# A minibinder against a LAGLIDADG domain-containing protein

The starting design was a 92-residue minibinder that laid two helices and their connecting loop across a mostly helical face of its target, a homing endonuclease LAGLIDADG domain-containing protein from a Cloacimonadota bacterium.

Target sequence: MQLTIPLPASSQVLFGFIIDSMEGTAIHSQGADKNQLILTLHPSTLPELQTFCAAWNGYYINQPQLQLNLEAIMNTTNISYELHSPGEICNV

Starting design: MSELEERIIERAERILDKVLELVLEWKEGGYPFEYPDKTYEEFVFELVGILYYLFKPEIEGNEELPEEQKEAVLAKIEGMIDEMRERLLENN

Structure prediction before any mutation:
């Protein structure tokens, strides 16, 4: 799955180093805009990404312009992924 | 030291060792990354702060750790983060 993360370039450096240090969580790449970071991840690592985003938001509690709404990002970036037929996989 | 404490510390050590490696490679010009609007010291300060927020809430909220073990684990991780910070700033 891919997520488009709206982040200033200076924040992308910090974000990228920490994501790369959390081996296997996600791969980051430059988005089409200098203020966008693309994360490529397997859905099974989403809890680790959520934990990191919570830490990131906690550190930036007084700078809401730097905070990440992972739910909104997932809904906006992955509309087609979310709309996949649930039944084709969920016959557990 | 319990098995749980050991696993938590080992994970933190792996993340911090990787952070140190990647940031030093970037500082030496081997990592192709732009860093506008911040000094290296400002970058390191923010990195350290975010890493505290990555580990501290997970340890403090860990229902499997007794309270006395939470303090010991946090103190050890804080020392590891401080050592990483010193090494990142060593030749600056």
């Amino acid at each position: 799955m891919q997520l488009t993360i709206p982040l200033p370039a200076s924040s992308q450096v910090l974000f990228g180093f920490i994501i790369d240090s959390m081996e296997g969580t996600a791969i980051h790449s430059q988005g089409a805009d200098k203020n966008q970071l693309i994360l490529t991840l397997h859905p099974s690592t989403l809890p680790e990404l959520q934990t990191f985003c919570a830490a990131w938001n906690g550190y930036y509690i007084n700078q809401p312009q730097l905070q990440l709404n992972l739910e909104a990002i997932m809904n906006t970036t992955n509309i087609s992924y979310e709309l996949h037929s649930p039944g084709e996989i969920c016959n557990v | 030291m319990s098995e749980l404490e050991e696993r938590i510390i080992e994970r933190a050590e792996r993340i911090l060792d990787k952070v140190l490696e990647l940031v030093l490679e970037w500082k030496e010009g081997g990592y192709p990354f732009e860093y506008p609007d911040k000094t290296y010291e400002e970058f390191v300060f923010e990195l350290v702060g975010i890493l505290y927020y990555l580990f501290k809430p997970e340890i403090e909220g860990n229902e499997e750790l007794p309270e006395e073990q939470k303090e010991a684990v946090l103190a050890k991780i804080e020392g590891m983060i401080d050592e990483m910070r010193e090494r990142l700033l060593e030749n600056n």

The binder's first helix covered target Phe17 and Ser21, and its loop met target Val13. Its second helix ran from target Leu14 and Ile18 to the stretch between Thr51 and Tyr60. All structures and outcomes here were computed by a prediction model, not measured, and real binding may differ.

## Trp53

With tryptophan in place of Tyr53, the design was expected to bind about as well as the start, which remained the incumbent, or best design so far. Both rings reached from the second helix to target Ala55, Gly58 and Tyr59, so the larger one found no new partner.

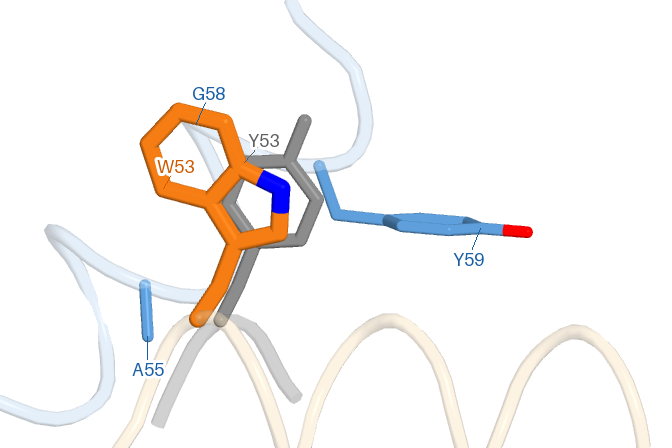
Tryptophan (orange) in place of Tyr53 (gray), beside target Ala55, Gly58 and Tyr59 (blue). These views use one predicted model apiece and draw its polar contacts as dashes; the text goes by what most predictions agree on, which may be fewer bonds.

## Asn15 and Met31

Asparagine in place of Ile15 and methionine in place of Tyr31 left expected binding unchanged. Position 15, on the first helix, only grazed the target either way. The loop methionine gave up tyrosine's contact with target Phe17, which several other binder residues still covered.

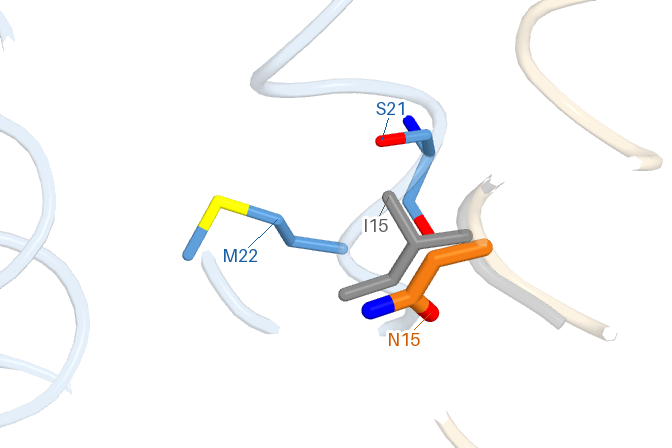
Asparagine in place of Ile15, near target Ser21 and Met22.

## Met18, Lys46 and Met54

Methionine in place of Lys18, lysine in place of Glu46 and methionine in place of Leu54 were expected to make a far weaker binder. Met18 stayed against target Ser21. Lys46 reversed a charge and moved from target Leu14 to Tyr59, while Met54 left target Phe52 and Ala55 for Ile18 and Met22. Either second-helix shift could have been responsible.

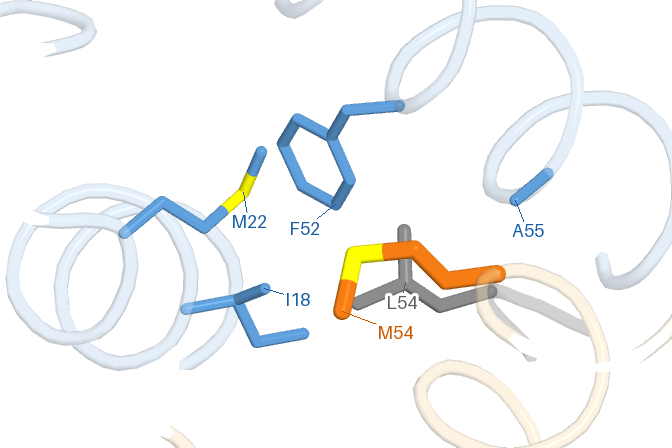
Methionine in place of Leu54, among target Ile18, Met22, Phe52 and Ala55.

## Glu33 and Ile54

This round put glutamate in place of Phe33 and isoleucine in place of Leu54, and a comparable binder was expected. Isoleucine preserved the nonpolar contact with target Phe52 and Ala55. Glu33 let go of target Val13, perhaps offset by a new hydrogen bond from binder Tyr35 to the backbone of target Ser10.

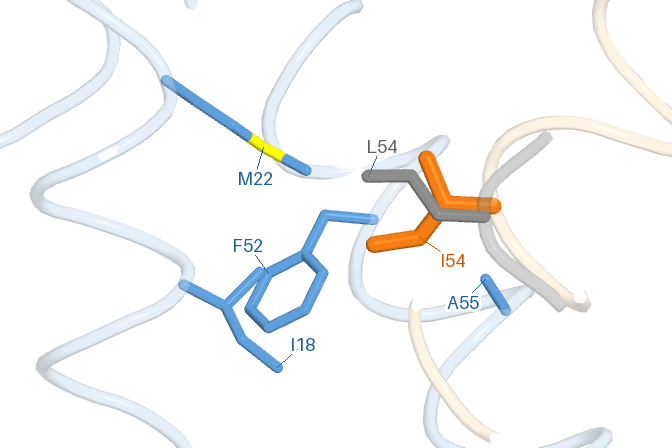
Isoleucine in place of Leu54, near target Phe52 and Ala55.

## Leu57

With leucine in place of Pro57, the design was expected to be a stronger binder and became the incumbent. Proline had made no lasting contact, whereas leucine rested on target Ala54 and Ala55, although a few contacts elsewhere lapsed. Covering these small nonpolar residues probably helped, and removing a proline may also have steadied the second helix.

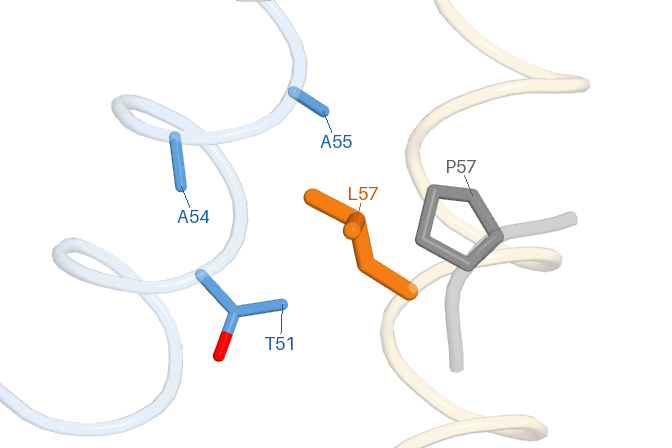
Leucine in place of Pro57, beside target Thr51, Ala54 and Ala55.

## Ala23, His47 and Ser49

Alanine in place of Val23, histidine in place of Leu47 and serine in place of Gly49 were expected to give a weaker binder. Ala23 nearly lost target Phe17, Ser49 reached target Tyr59, and binder Glu46 lost a hydrogen bond to target Tyr60. His47 set a polar ring among the hydrophobic target residues Leu14, Phe17 and Ile18, a plausible cost that was never tested alone.

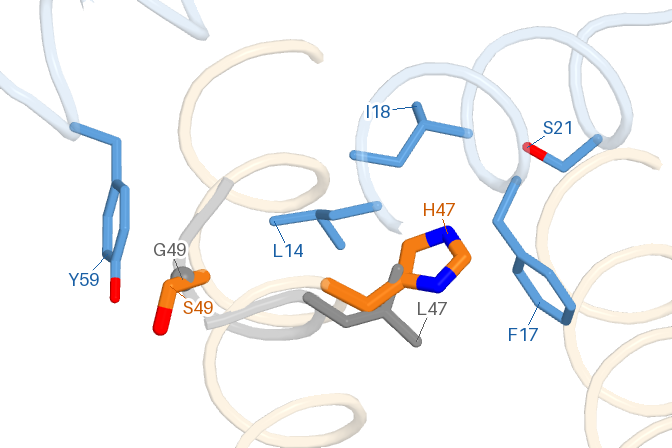
Histidine in place of Leu47 and serine in place of Gly49, with target Leu14, Phe17, Ile18 and Tyr59.

## Asp35, Ala49 and Met57

Aspartate in place of Tyr35, alanine in place of Gly49 and methionine in place of Leu57 were expected to match the incumbent. Asp35 lost target Val13, while Ala49 gained target Tyr59. Methionine, also nonpolar, took over leucine's position on target Ala54 and Ala55.

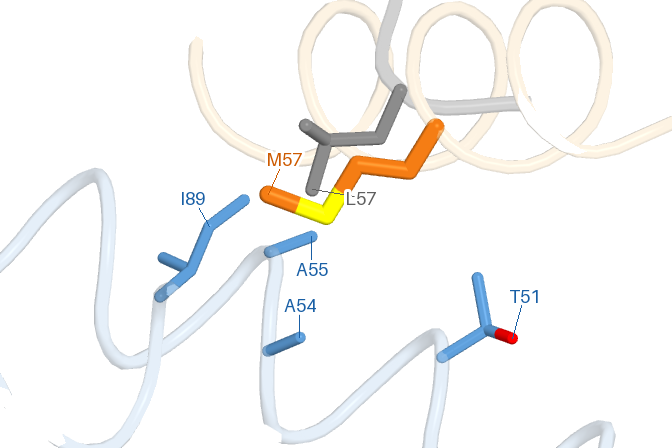
Methionine in place of Leu57, beside target Ala54 and Ala55.

## Lys14, Met35 and Val50

With lysine in place of Arg14, methionine in place of Tyr35 and valine in place of Ile50, predicted binding held level. Position 14 stayed clear of the target, and Met35 kept target Val13. The shorter Val50 lost target Leu14 and Tyr60 but retained Ile18, Trp56 and Tyr59, which apparently sufficed.

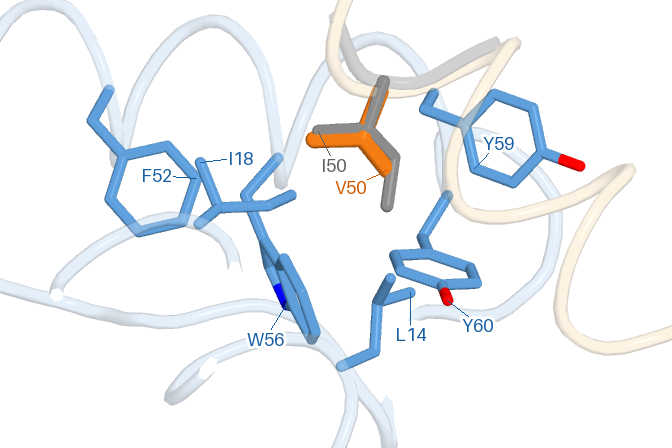
Valine in place of Ile50, among target Leu14, Ile18, Trp56, Tyr59 and Tyr60.

## Tyr11, Arg23 and Trp54

A design with tyrosine in place of Arg11, arginine in place of Val23 and tryptophan in place of Leu54 was expected to be a weaker binder. Tyr11 lost a glancing contact with target Met22, and Trp54 added target Ala55 to leucine's partners. Arg23 only brushed target Phe17, which binder Trp26 also left. Disturbing that ring's cover may have hurt, even though binder Val19 and Leu47 moved onto it.

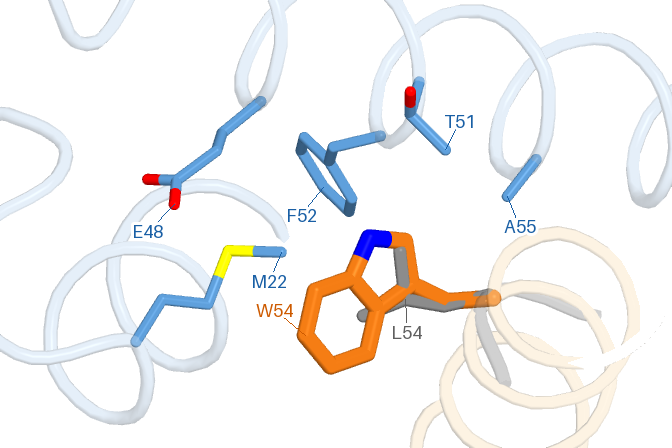
Tryptophan in place of Leu54, near target Met22, Thr51, Phe52 and Ala55.

## Tyr26, Phe35 and Tyr57

Tyrosine in place of Trp26, phenylalanine in place of Tyr35 and tyrosine in place of Leu57 made little difference to expected binding. Tyr26 kept target Phe17 but not Val13, which binder Phe35 still touched. Tyr57 covered target Ala54 and Ala55, suggesting that a ring could serve there too.

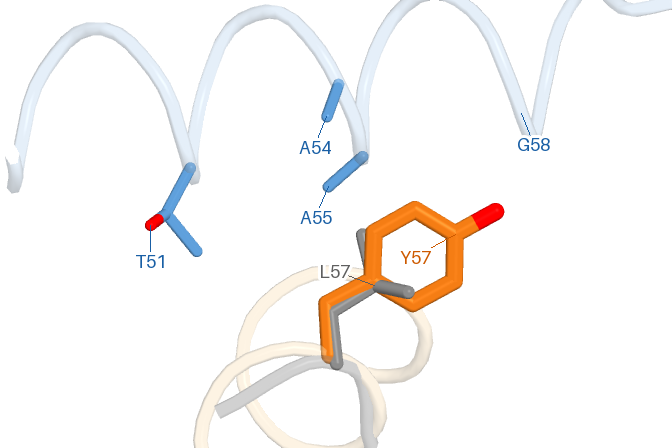
Tyrosine in place of Leu57, beside target Ala54 and Ala55.

## Ala49

Alone, alanine in place of Gly49 was expected to give neither a stronger nor a weaker binder. Its methyl group firmed up a faint contact with target Tyr59, but binder Glu46 lost its hydrogen bond to target Tyr60, possibly cancelling the gain.

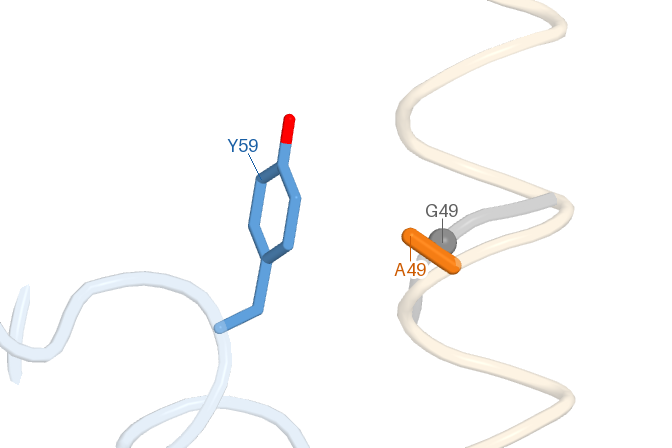
Alanine in place of Gly49, next to target Tyr59.

## Gln57

Glutamine in place of Leu57 yielded what was expected to be a weaker binder. It still lay on target Ala54 and Ala55, though binder Leu54 slipped off target Met22. A polar amide presumably suited the two methyl groups less well than leucine had.

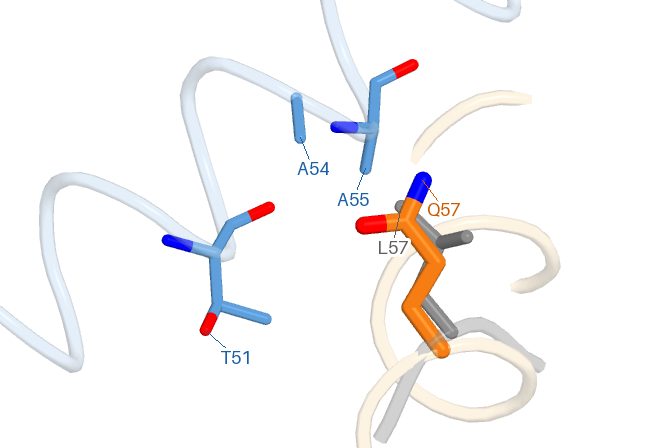
Glutamine in place of Leu57, beside target Thr51, Ala54 and Ala55.

## Leu35 and Asn53

Leucine in place of Tyr35 and asparagine in place of Tyr53 were expected to make a stronger binder, and both mutations were carried forward. Leu35 kept target Val13. Asn53 gave up target Gly58 and Tyr59 but stayed on Ala55 and hydrogen-bonded to its backbone. That bond may explain the gain, though neither mutation was tried separately.

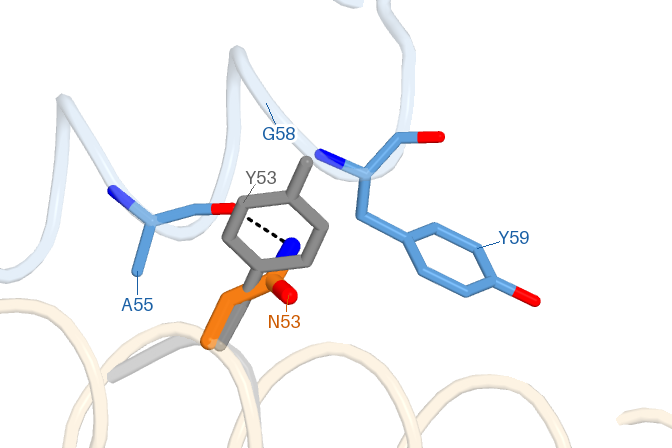
Asparagine in place of Tyr53, near target Ala55, Gly58 and Tyr59.

## Ala15 and Val50

With alanine in place of Ile15 and valine in place of Ile50, the design was expected to bind much like the new incumbent. Ala15 still met target Ser21. Val50 again lost target Leu14 and Tyr60, this time picking up Phe52, and binder Arg14 formed a salt bridge with target Glu23.

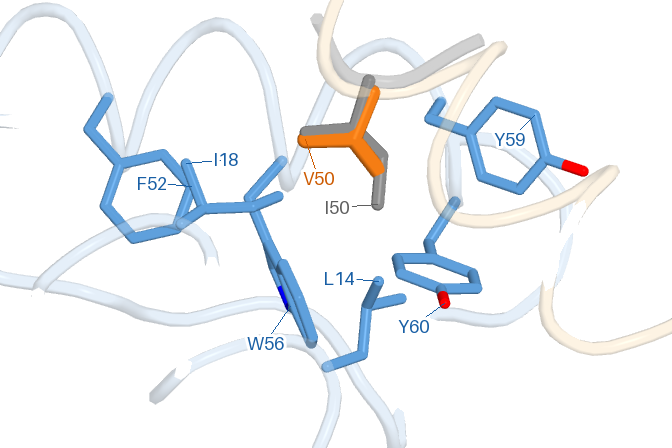
Valine in place of Ile50, among target Ile18, Phe52, Trp56 and Tyr59.

## Gly19

Glycine in place of Val19 left predicted binding about the same. Removing the side chain nearly ended its contact with target Ser21. Binder Ile15 and Lys18 reached target Met22 and Glu23 respectively, perhaps compensating.

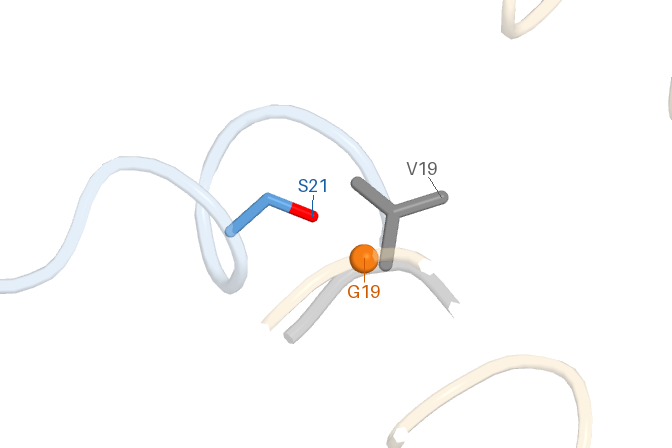
Glycine in place of Val19, near target Ser21.

## Met47 and Thr58

From methionine in place of Leu47 and threonine in place of Glu58, an equivalent binder was expected. Met47 kept target Leu14 and Ile18 and added Phe17, meeting histidine's earlier partners with a nonpolar chain. Position 58 still only skimmed target Thr51. New salt bridges from binder Arg11 and Arg14 brought no evident net benefit.

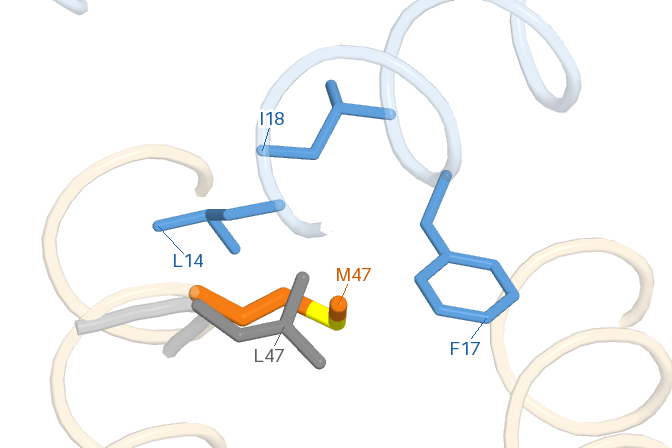
Methionine in place of Leu47, among target Leu14, Phe17 and Ile18.

## Ala29, Gly36 and Tyr51

This round combined alanine in place of Gly29, glycine in place of Pro36 and tyrosine in place of Leu51; the result was expected to be a stronger binder and became the incumbent. Position 29 remained off the interface, and Gly36 lost the loop proline's contact with target Ser10. Where leucine had grazed target Ile18, Tyr51 lay against it and hydrogen-bonded to target Ser21. Binder Arg14 also paired with target Glu23. Tyrosine's ring and hydroxyl offered the likeliest explanation, but its contribution was not isolated.

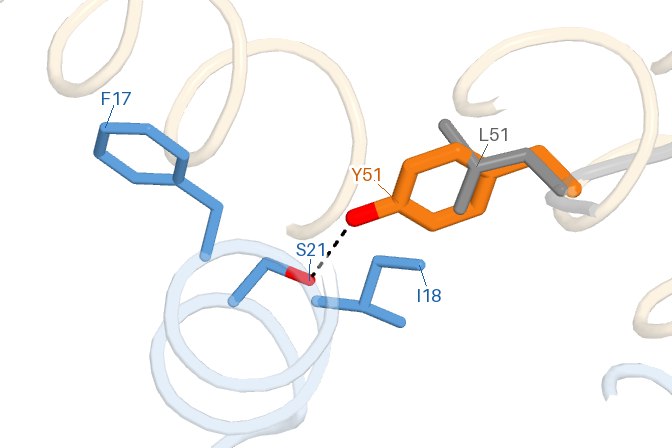
Tyrosine in place of Leu51, beside target Phe17, Ile18 and Ser21.

## The resulting design and what the target wants

The best design carried Ala29, Leu35, Gly36, Tyr51, Asn53 and Leu57. Its interface was confidently modelled, and it was expected to be a far stronger binder than the start.

Final design: MSELEERIIERAERILDKVLELVLEWKEAGYPFELGDKTYEEFVFELVGIYYNLFKLEIEGNEELPEEQKEAVLAKIEGMIDEMRERLLENN

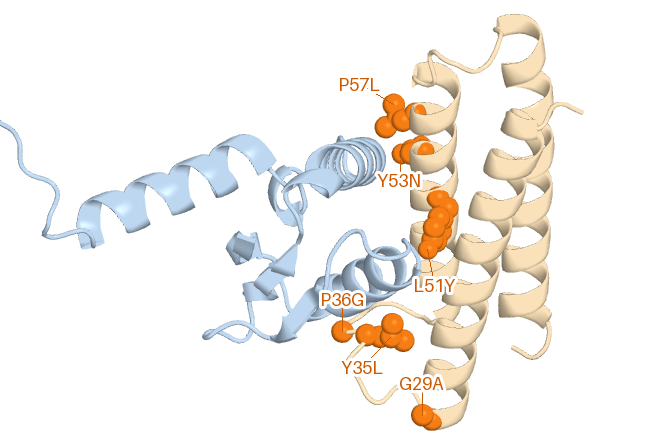
The final complex, with the target pale blue, the binder pale orange and side chains that differ from the start as orange spheres.

The predictions favored a hydrophobic core, with binder Val19, Leu22, Val23, Trp26 and Phe43 around target Phe17, and binder Leu47 and Ile50 over target Leu14 and Ile18. Beside it they favored leucine or isoleucine at binder position 54, and leucine, methionine or tyrosine at 57 to cover target Ala54 and Ala55. The preferred designs also combined packing with hydrogen bonds, from binder Tyr51 to target Ser21 and from binder Asn53 to the backbone of target Ala55. Binder positions 15, 19 and 35 tolerated change.

The predictions disfavored proline or glutamine at binder position 57. Less certainly, since these mutations came in groups, they argued against alanine or arginine at 23, lysine at 46, histidine at 47, and methionine or tryptophan at 54.